The target is a STAS/SEC14 domain-containing protein from Eubacteriales.

Target sequence: MKRIKDKFESEYDDIQLAINKKSFELNYNGGTIWCEHLDGMGINDQEVIAKFKGDLSKMMRPSVSSNVIINLDETKITESISNEIVEGLVGDNKRLRKVAFVGVDKKHYSLFKKIHNYSGAIVEFFDDYEKAKEWVL

Starting minibinder sequence: MTESERLAEQAIEAFRETVAAMRAEVIASGGPERPRQQFYKTQRELFEAVVAYIDELEKLEAQ

Structure prediction before any mutation:
């Protein structure tokens, strides 16, 4: 029985549910939001980091919203992922106003709150993407 | 293979079939945020239910 359970849990951890969804700027309720889609990527931290770094130049354009949602739902957050996100969001001269995280376990909160310490952006955490959209505006 | 092990494998296979069907529906819709989040939540709930079921089968087998 233990072997069957361990195999099933390992299979679940390996699931990548990435439905190819581009990150984009959303016009919502009279404001704008950069929607960063890093959700459903499972345990593949190299792919998460590559996608985030590829999106970063677009997100940091002066004409793009300073309100950001980072969706990490069903993506296993490694130290490498969290460090790259923090470095990317604070390492540009563009000042973000608000950063909403979706689907982040509480054990990662302190690391992502460093974004506030280094940049002044207000950081908050949500389970519900629609609530994050409402909050970030 | 014990009866408990057969039931565990059956539950795991039902999980795989159910998740595959739900994923196909989300893909067909183009993956809007609300359907994606509902799929993630349902998949996790089903996973946890199967694990809990396997744990009960383990307890019964140990008796």
């Amino acid at each position: 029985m233990k072997r069957i359970k361990d195999k099933f849990e390992s299979e679940y951890d390996d699931i990548q549910l990435a439905i190819n969804k581009k990150s984009f700027e959303l016009n919502y309720n009279g404001g704008t939001i950069w929607c960063e889609h890093l959700d459903g990527m499972g345990i593949n931290d190299q792919e998460v980091i590559a996608k985030f770094k590829g999106d970063l130049s677009k997100m940091m354009r002066p004409s793009v919203s300073s309100n950001v949602i980072i969706n990490l739902d069903e993506t296993k957050i490694t130290e490498s992922i969290s460090n790259e996100i923090v470095e990317g969001l604070v390492g540009d001269n563009k000042r973000l106003r608000k950063v909403a995280f979706v689907g982040v376990d509480k054990k990662h909160y302190s690391l992502f709150k460093k974004i506030h310490n280094y940049s002044g952006a207000i950081v908050e955490f949500f389970d519900d993407y629609e609530k994050a959209k409402e909050w970030v505006l | 293979m014990t009866e408990s092990e057969r039931l565990a494998e059956q539950a795991i296979e039902a999980f795989r079939e159910t998740v595959a069907a739900m994923r196909a529906e989300v893909i067909a819709s183009g993956g809007p945020e609300r359907p994606r989040q509902q799929f993630y939540k349902t998949q996790r709930e089903l996973f946890e239910a199967v694990v809990a079921y396997i744990d009960e089968l383990e307890k019964l087998e140990a008796q």

All structures and changes in binding described here are computed predictions, and none has been confirmed by measurement.

## Design 1

The binder substitutions Q43→R + K59→A give a predicted improvement on the starting sequence, our first baseline. In helix 2, Q43 rests against target Y12. Arginine keeps that contact and adds a hydrogen bond to the backbone of target L17, although binder E5 and Y40 lose their packing on target M1 and L17, respectively. Position 59 has no steady contact before or after, so arginine's longer reach is the likelier explanation, though it is not tested alone. Both substitutions carry forward.

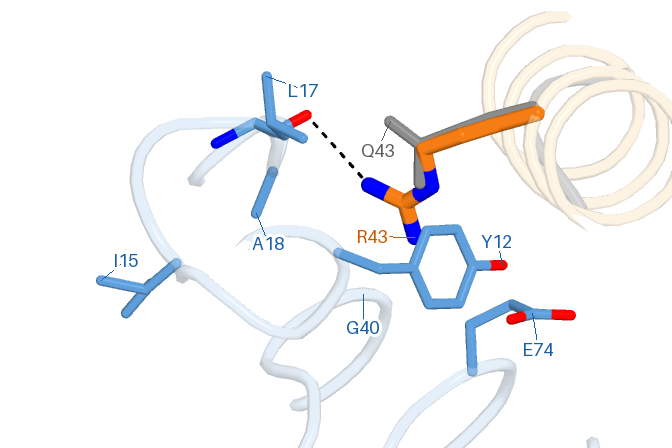
Q43→R, with the old side chain in gray, the new one in orange, and target residues including Y12, L17 and E74 in blue. The close-ups each come from a single predicted structure, whose polar contacts are dashed; the discussion ignores those that don't recur across predictions.

## Design 2

With E9→L + R43→P, predicted binding drops sharply. In the baseline, binder E9 lies against target I4, and R43 engages target Y12 and L17. The variant cannot be placed reliably, so its contacts are unknown. Proline lacks a backbone amide hydrogen and may distort helix 2, besides removing arginine's interactions. The baseline stands.

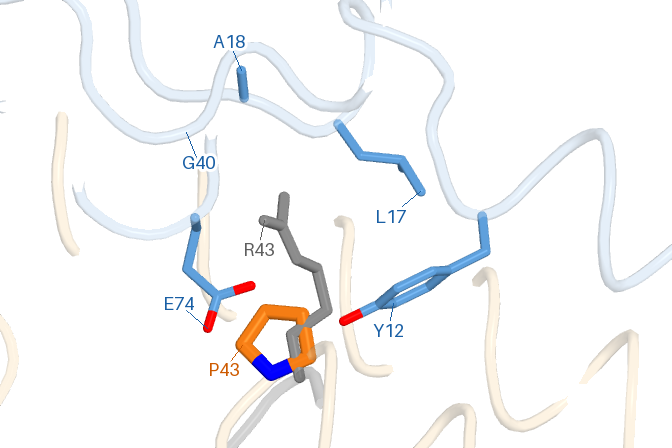
R43→P overlaid on the baseline pose, near target Y12, L17 and E74.

## Design 3

For I12→M + Q38→A, computed affinity improves over the baseline. In helix 1, I12 touches only target F8, whereas the longer, flexible methionine also reaches target I4. Neither residue at position 38 makes a steady contact.

Elsewhere, binder R34 gains a salt bridge to target E130, Q37 gains a hydrogen bond to target D128, and R23 trades a bond to the backbone of target A18 for one to L17. Binder A8 and E9 lose their packing. With changes so widespread, neither substitution can take sole credit. Both enter the baseline.

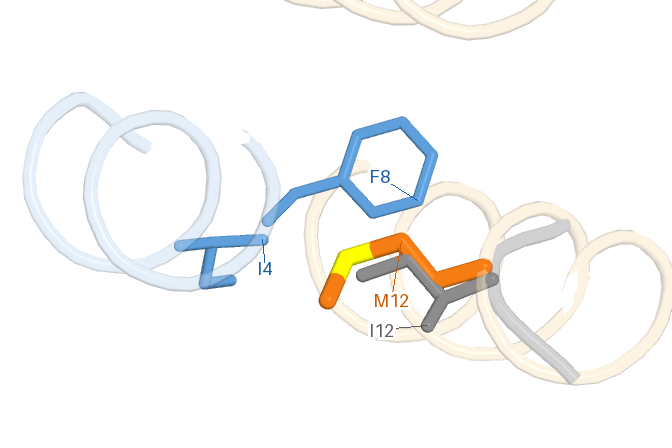
I12→M beside target I4 and F8.

## Design 4

According to the structural model, R23→N + G31→Y greatly decreases binding. Binder R23 hydrogen-bonds to the backbone of target Q16 and L17, while the loop residue G31 only grazes target I19 and K21. No dependable arrangement emerges for the variant. Asparagine may be too short to keep those bonds, and tyrosine may strain a loop suited to glycine. Neither is kept.

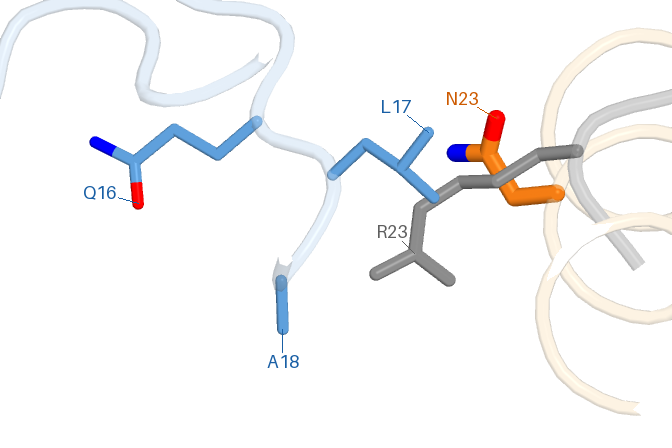
R23→N beside target Q16, L17 and A18.

## Design 5

The binder with R16→Q + E58→V is expected to bind far more loosely than the baseline. Binder R16 forms a salt bridge with target E11, and E58 lies against target M1. The new contacts are uncertain, but neutral glutamine cannot supply the charge pair, and valine is shorter and less suited to a helix than glutamate. Either could contribute, and both are dropped.

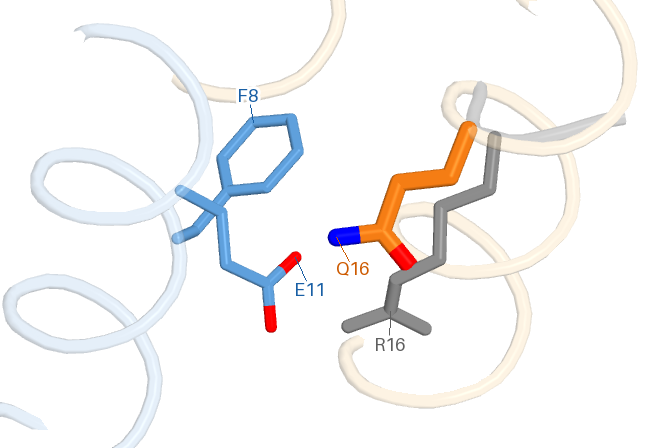
R16→Q overlaid on the baseline pose, near target F8 and E11.

## Design 6

Compared with the baseline, the binder carrying R36→I + D55→Y shows a large loss of predicted affinity. Binder R36 and D55 form salt bridges with target D39 and K5, respectively; their replacements instead pack against target I19 and M1. Isoleucine removes a positive charge close to target K21, which now pairs with binder E33, but links to target D128 and E130 disappear. The new contacts apparently cannot repay those lost, and the baseline stands.

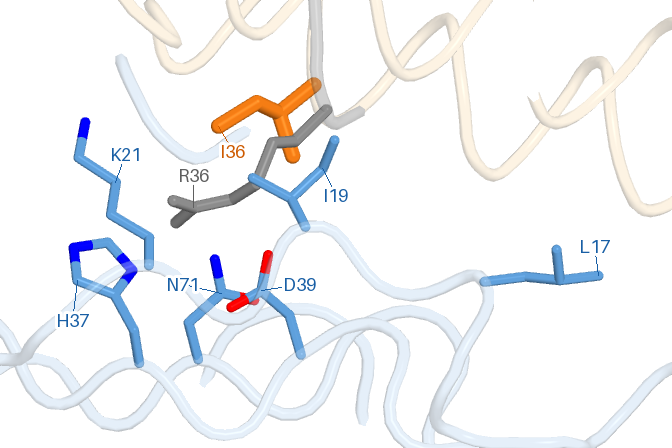
R36→I among target residues including I19, K21 and D39.

## Design 7

M12→I + R43→P is a large predicted regression and is discarded. In the current baseline, binder M12 touches target I4 and F8, while R43 bonds to the backbone of target Y12, packs against Y12 and I15, and pairs with E74. The variant has no reliable placement. Proline 43 has now fared badly alongside two different substitutions, which supports the inference that it disrupts this stretch of helix.

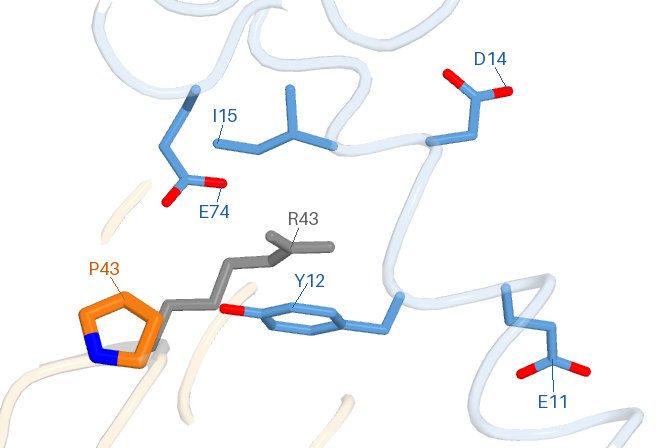
R43→P overlaid on the baseline pose, near target Y12, I15 and E74.

## Design 8

With M12→I + V51→L, predicted binding goes up. Binder V51 touches only target F8, whereas leucine, one carbon larger, spans target K5, F8 and E9. Position 12 returns to isoleucine, keeping target F8 but giving up I4, and binder E5, A8 and E9 regain packing against target M1 or I4. Leucine plausibly fills the space along the target helix better, although its effect is not isolated. This design becomes the baseline.

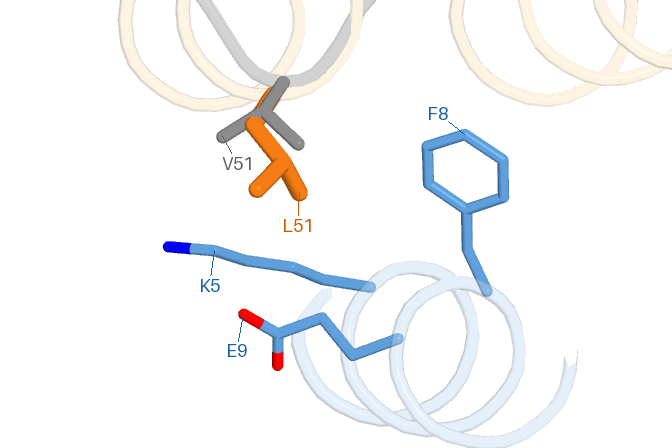
V51→L beside target K5, F8 and E9.

## Design 9

For R23→W + L51→E, computed affinity declines steeply. Tryptophan turns a glancing contact into packing against target L17 and I19. Glutamate 51, however, packs only against target F8 and brings a negative charge near target E9. Binder E5 and Q37 each lose a hydrogen bond as well. Repulsion at a site that accommodates leucine is a reasonable explanation, though tryptophan may share the blame. Neither is kept.

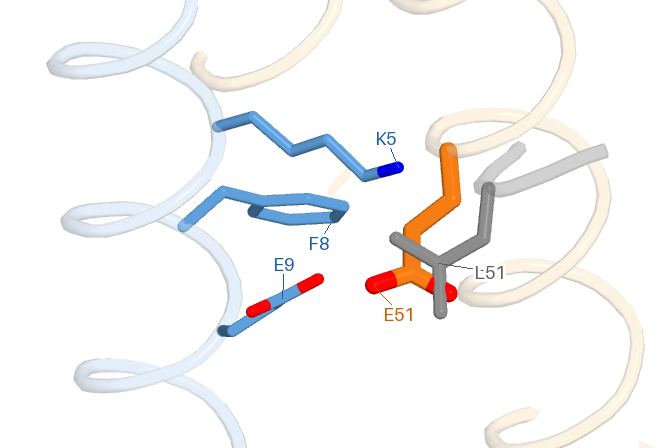
L51→E beside target K5, F8 and E9.

## Design 10

In the model, E33→F + R44→K greatly decreases binding. Binder E33 hydrogen-bonds to target H37 and packs against H37 and Y129; phenylalanine retains only the Y129 contact. Binder R44 bridges target D73 and E74, whereas lysine scarcely reaches the target. Charge alone may be insufficient here, since arginine's broad guanidinium group is better shaped to engage two carboxylates. Binder Q37 also loses both its hydrogen bonds. The baseline stands.

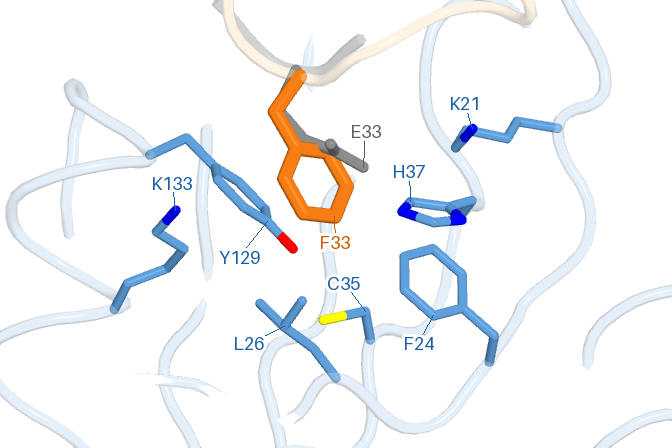
E33→F among target residues including F24, H37 and Y129.

## Design 11

The E33→F + V50→R variant is expected to bind much more loosely and is set aside. Its position on the target is unresolved. Phenylalanine again removes the group that bonds to target H37, while arginine puts a long, charged side chain where valine meets target F8. Each plausibly mismatches its surroundings.

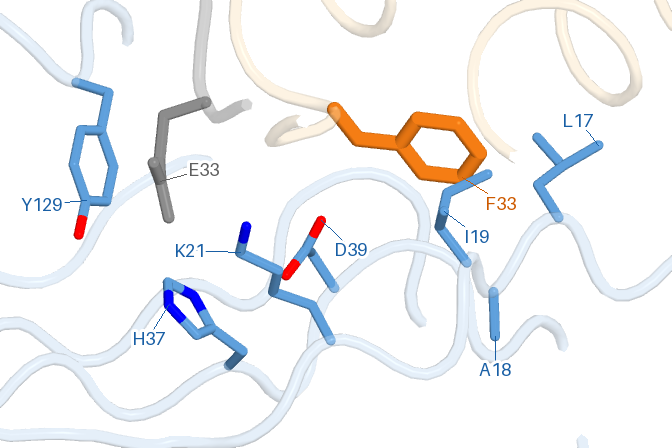
E33→F overlaid on the baseline pose, near target K21, H37 and Y129.

## Design 12

Relative to the baseline, E33→Q + L57→Q brings a large loss of predicted affinity, with no trustworthy pose. Glutamine preserves the size of E33 and could in principle still bond to target H37, but it lacks the charge. Binder L57 only brushes target M1, so any effect there might act through the binder's own fold. The contacts do not settle the cause, and neither substitution is kept.

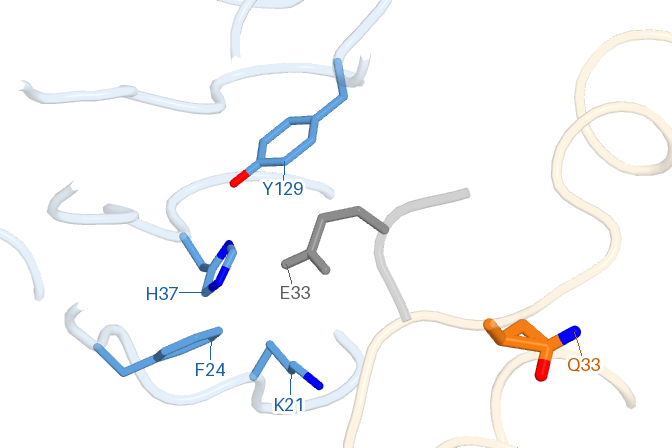
E33→Q overlaid on the baseline pose, near target K21, F24, H37 and Y129.

## Design 13

R36→Y + Y40→K is a severe predicted regression. Tyrosine 36 touches target L17 but gives up arginine's salt bridge to target D39. Binder Y40 spreads across target L17, D39, G40, D73 and E74 and hydrogen-bonds to D39. Lysine forms salt bridges with target D39 and D73 but packs less widely, and binder Q37 loses its hydrogen bonds. New charge pairs seemingly cannot replace the original fit, so the baseline stands.

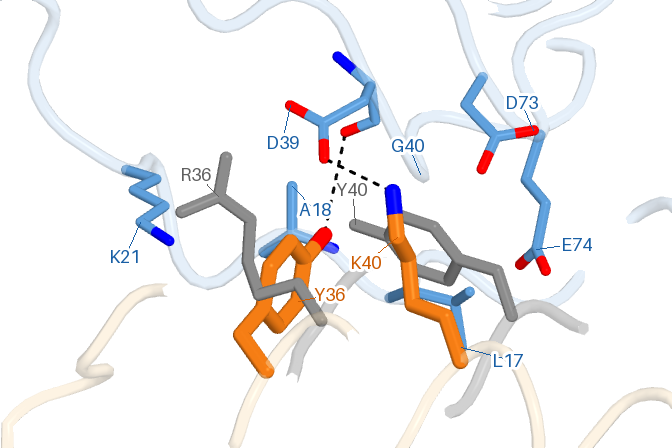
Y40→K and R36→Y among target residues including L17, D39, D73 and E74.

## Design 14

With A8→R + F47→L, predicted binding falls sharply. The small binder residue A8 sits against target M1, and F47 covers target F8, E9 and Y12. The variant cannot be positioned with confidence. Arginine may crowd the first site, while leucine offers less surface than a phenyl ring to the two target aromatics. Both are dropped.

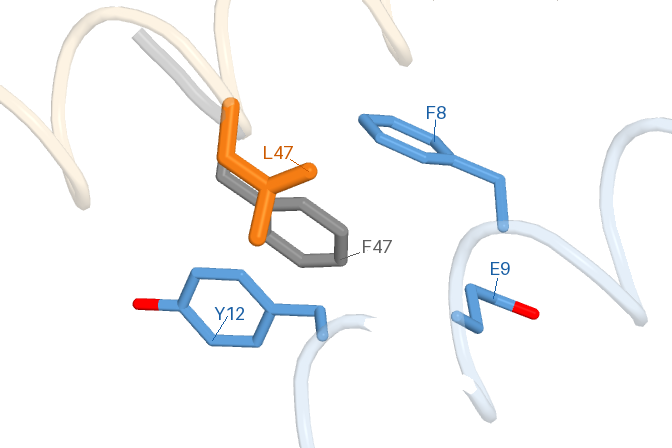
F47→L overlaid on the baseline pose, near target F8, E9 and Y12.

## Design 15

For Q37→L + D55→E, computed affinity declines greatly, and the bound arrangement is uncertain. Binder Q37 hydrogen-bonds to target D128 and the backbone of Y129, which a leucine side chain cannot do. Glutamate keeps the charge with which D55 pairs to target K5, but lengthens the side chain. Leucine is the more drastic change and so the stronger suspect. Neither is kept.

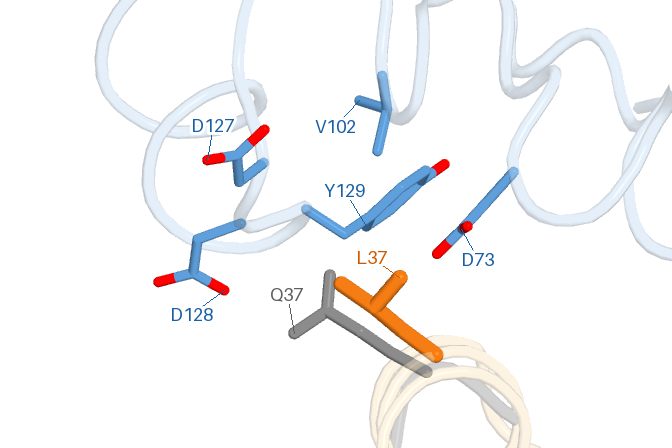
Q37→L overlaid on the baseline pose, near target D73, D128 and Y129.

## Design 16

The model indicates that I12→L + F47→L strongly decreases binding, and it offers no dependable pose. Both original residues touch target F8, and both replacements remain hydrophobic. Together with design 14, this suggests that the patch depends on side-chain shape, perhaps especially the ring of binder F47. The baseline stands.

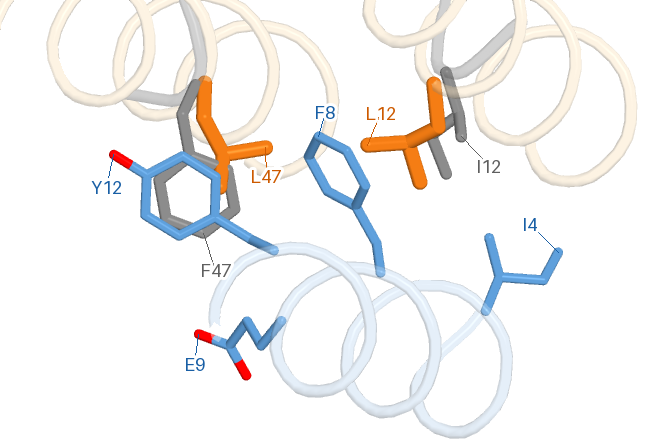
F47→L and I12→L overlaid on the baseline pose, near target I4, F8, E9 and Y12.

## Design 17

The binder with E5→Q + Q37→R is expected to hold the target far more loosely. Glutamine 5 still touches target I4 but loses both the packing and the backbone hydrogen bond at target M1. Arginine 37 exchanges bonds to target D128 and Y129 for a salt bridge with D73, while binder F39 and Y40 lose packing. The larger residue may gain its charge pair at its neighbours' expense. Both are discarded.

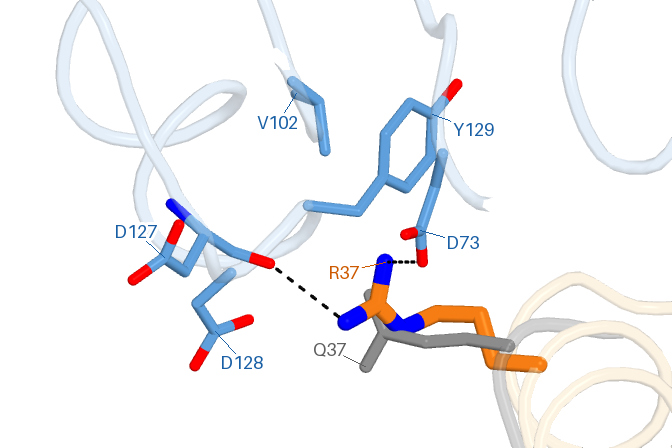
Q37→R among target residues including D73, D128 and Y129.

## Design 18

Against the baseline, E33→R + R34→A shows a large loss of modelled affinity. Binder E33 engages target H37 and Y129, and R34 rests on target E130. Neither replacement holds a steady contact, and binder Q37 loses its bond to target D128. This end of helix 2 appears to lose much of its grip, and the baseline stands.

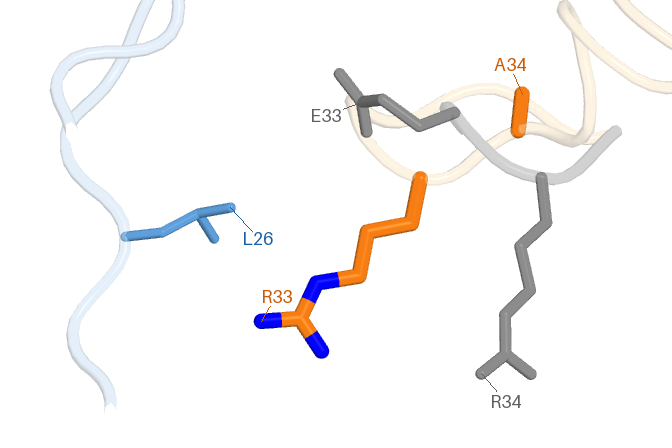
E33→R and R34→A with target L26, the baseline binder overlaid on the new pose.

## Design 19

Q37→R + D55→F is a major predicted regression and is not kept. No reliable pose shows the new contacts. Arginine again replaces the glutamine that bonds to target D128 and Y129, and phenylalanine cannot form a salt bridge with target K5. Disturbing polar contacts near both ends of helix 2 may explain the result.

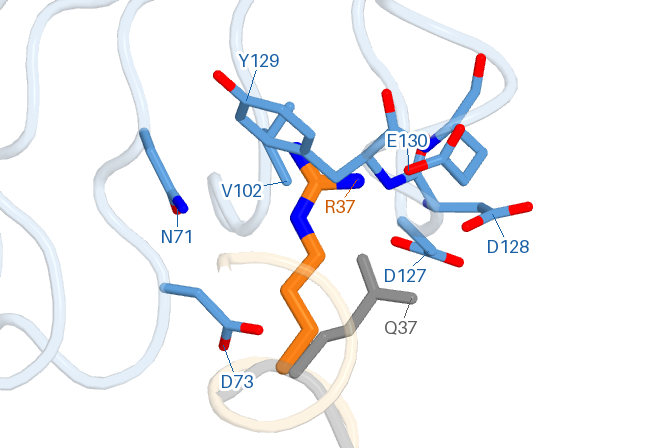
Q37→R overlaid on the baseline pose, near target D73, D128 and Y129.

## What the predictions favor

The best design is design 8, which carries Q38→A + Q43→R + V51→L + K59→A. It has a confidently modelled interface and is predicted to bind far better than the start.

Final sequence: MTESERLAEQAIEAFRETVAAMRAEVIASGGPERPRQAFYKTRRELFEAVLAYIDELEALEAQ

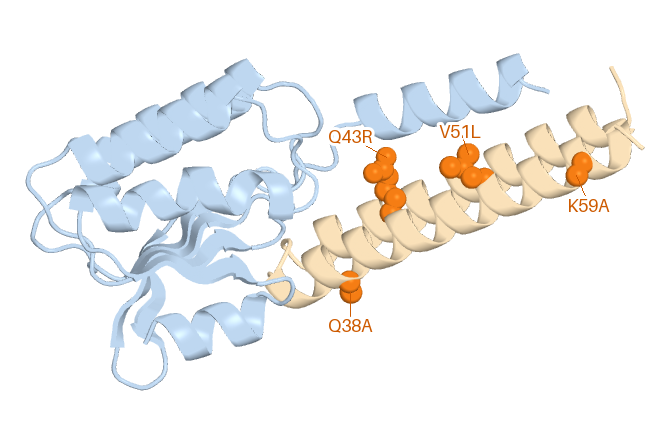
The final complex, with the target in pale blue, the binder in pale orange, and side chains that differ from the start as orange spheres.

The predictions favor closely fitted hydrophobic side chains around target F8 and Y12: isoleucine or methionine at binder position 12, aromatic rings at 15 and 47, valine at 50 and leucine at 51. Binder V26, I27 and F39 cover target I19 and L17, although these three, like F15, are never varied.

The polar contacts appear to need particular shapes as well as charges. Binder arginines at 36, 43 and 44 meet target D39, D73 and E74, with binder Y40 lying across the same patch. Glutamate at 33 suits target H37, and glutamine at 37 suits target D128 and Y129. Along the target's first helix, binder E5, R16 and D55 bond to target M1, E11 and K5, respectively.

Because substitutions come in pairs, each preference remains an inference. The predictions argue against proline at 43, a negative charge at 51, a smaller side chain at 47, and replacing the residues at 33 or 37. They favor extending a side chain's reach while preserving the hydrogen bonds and salt bridges around it.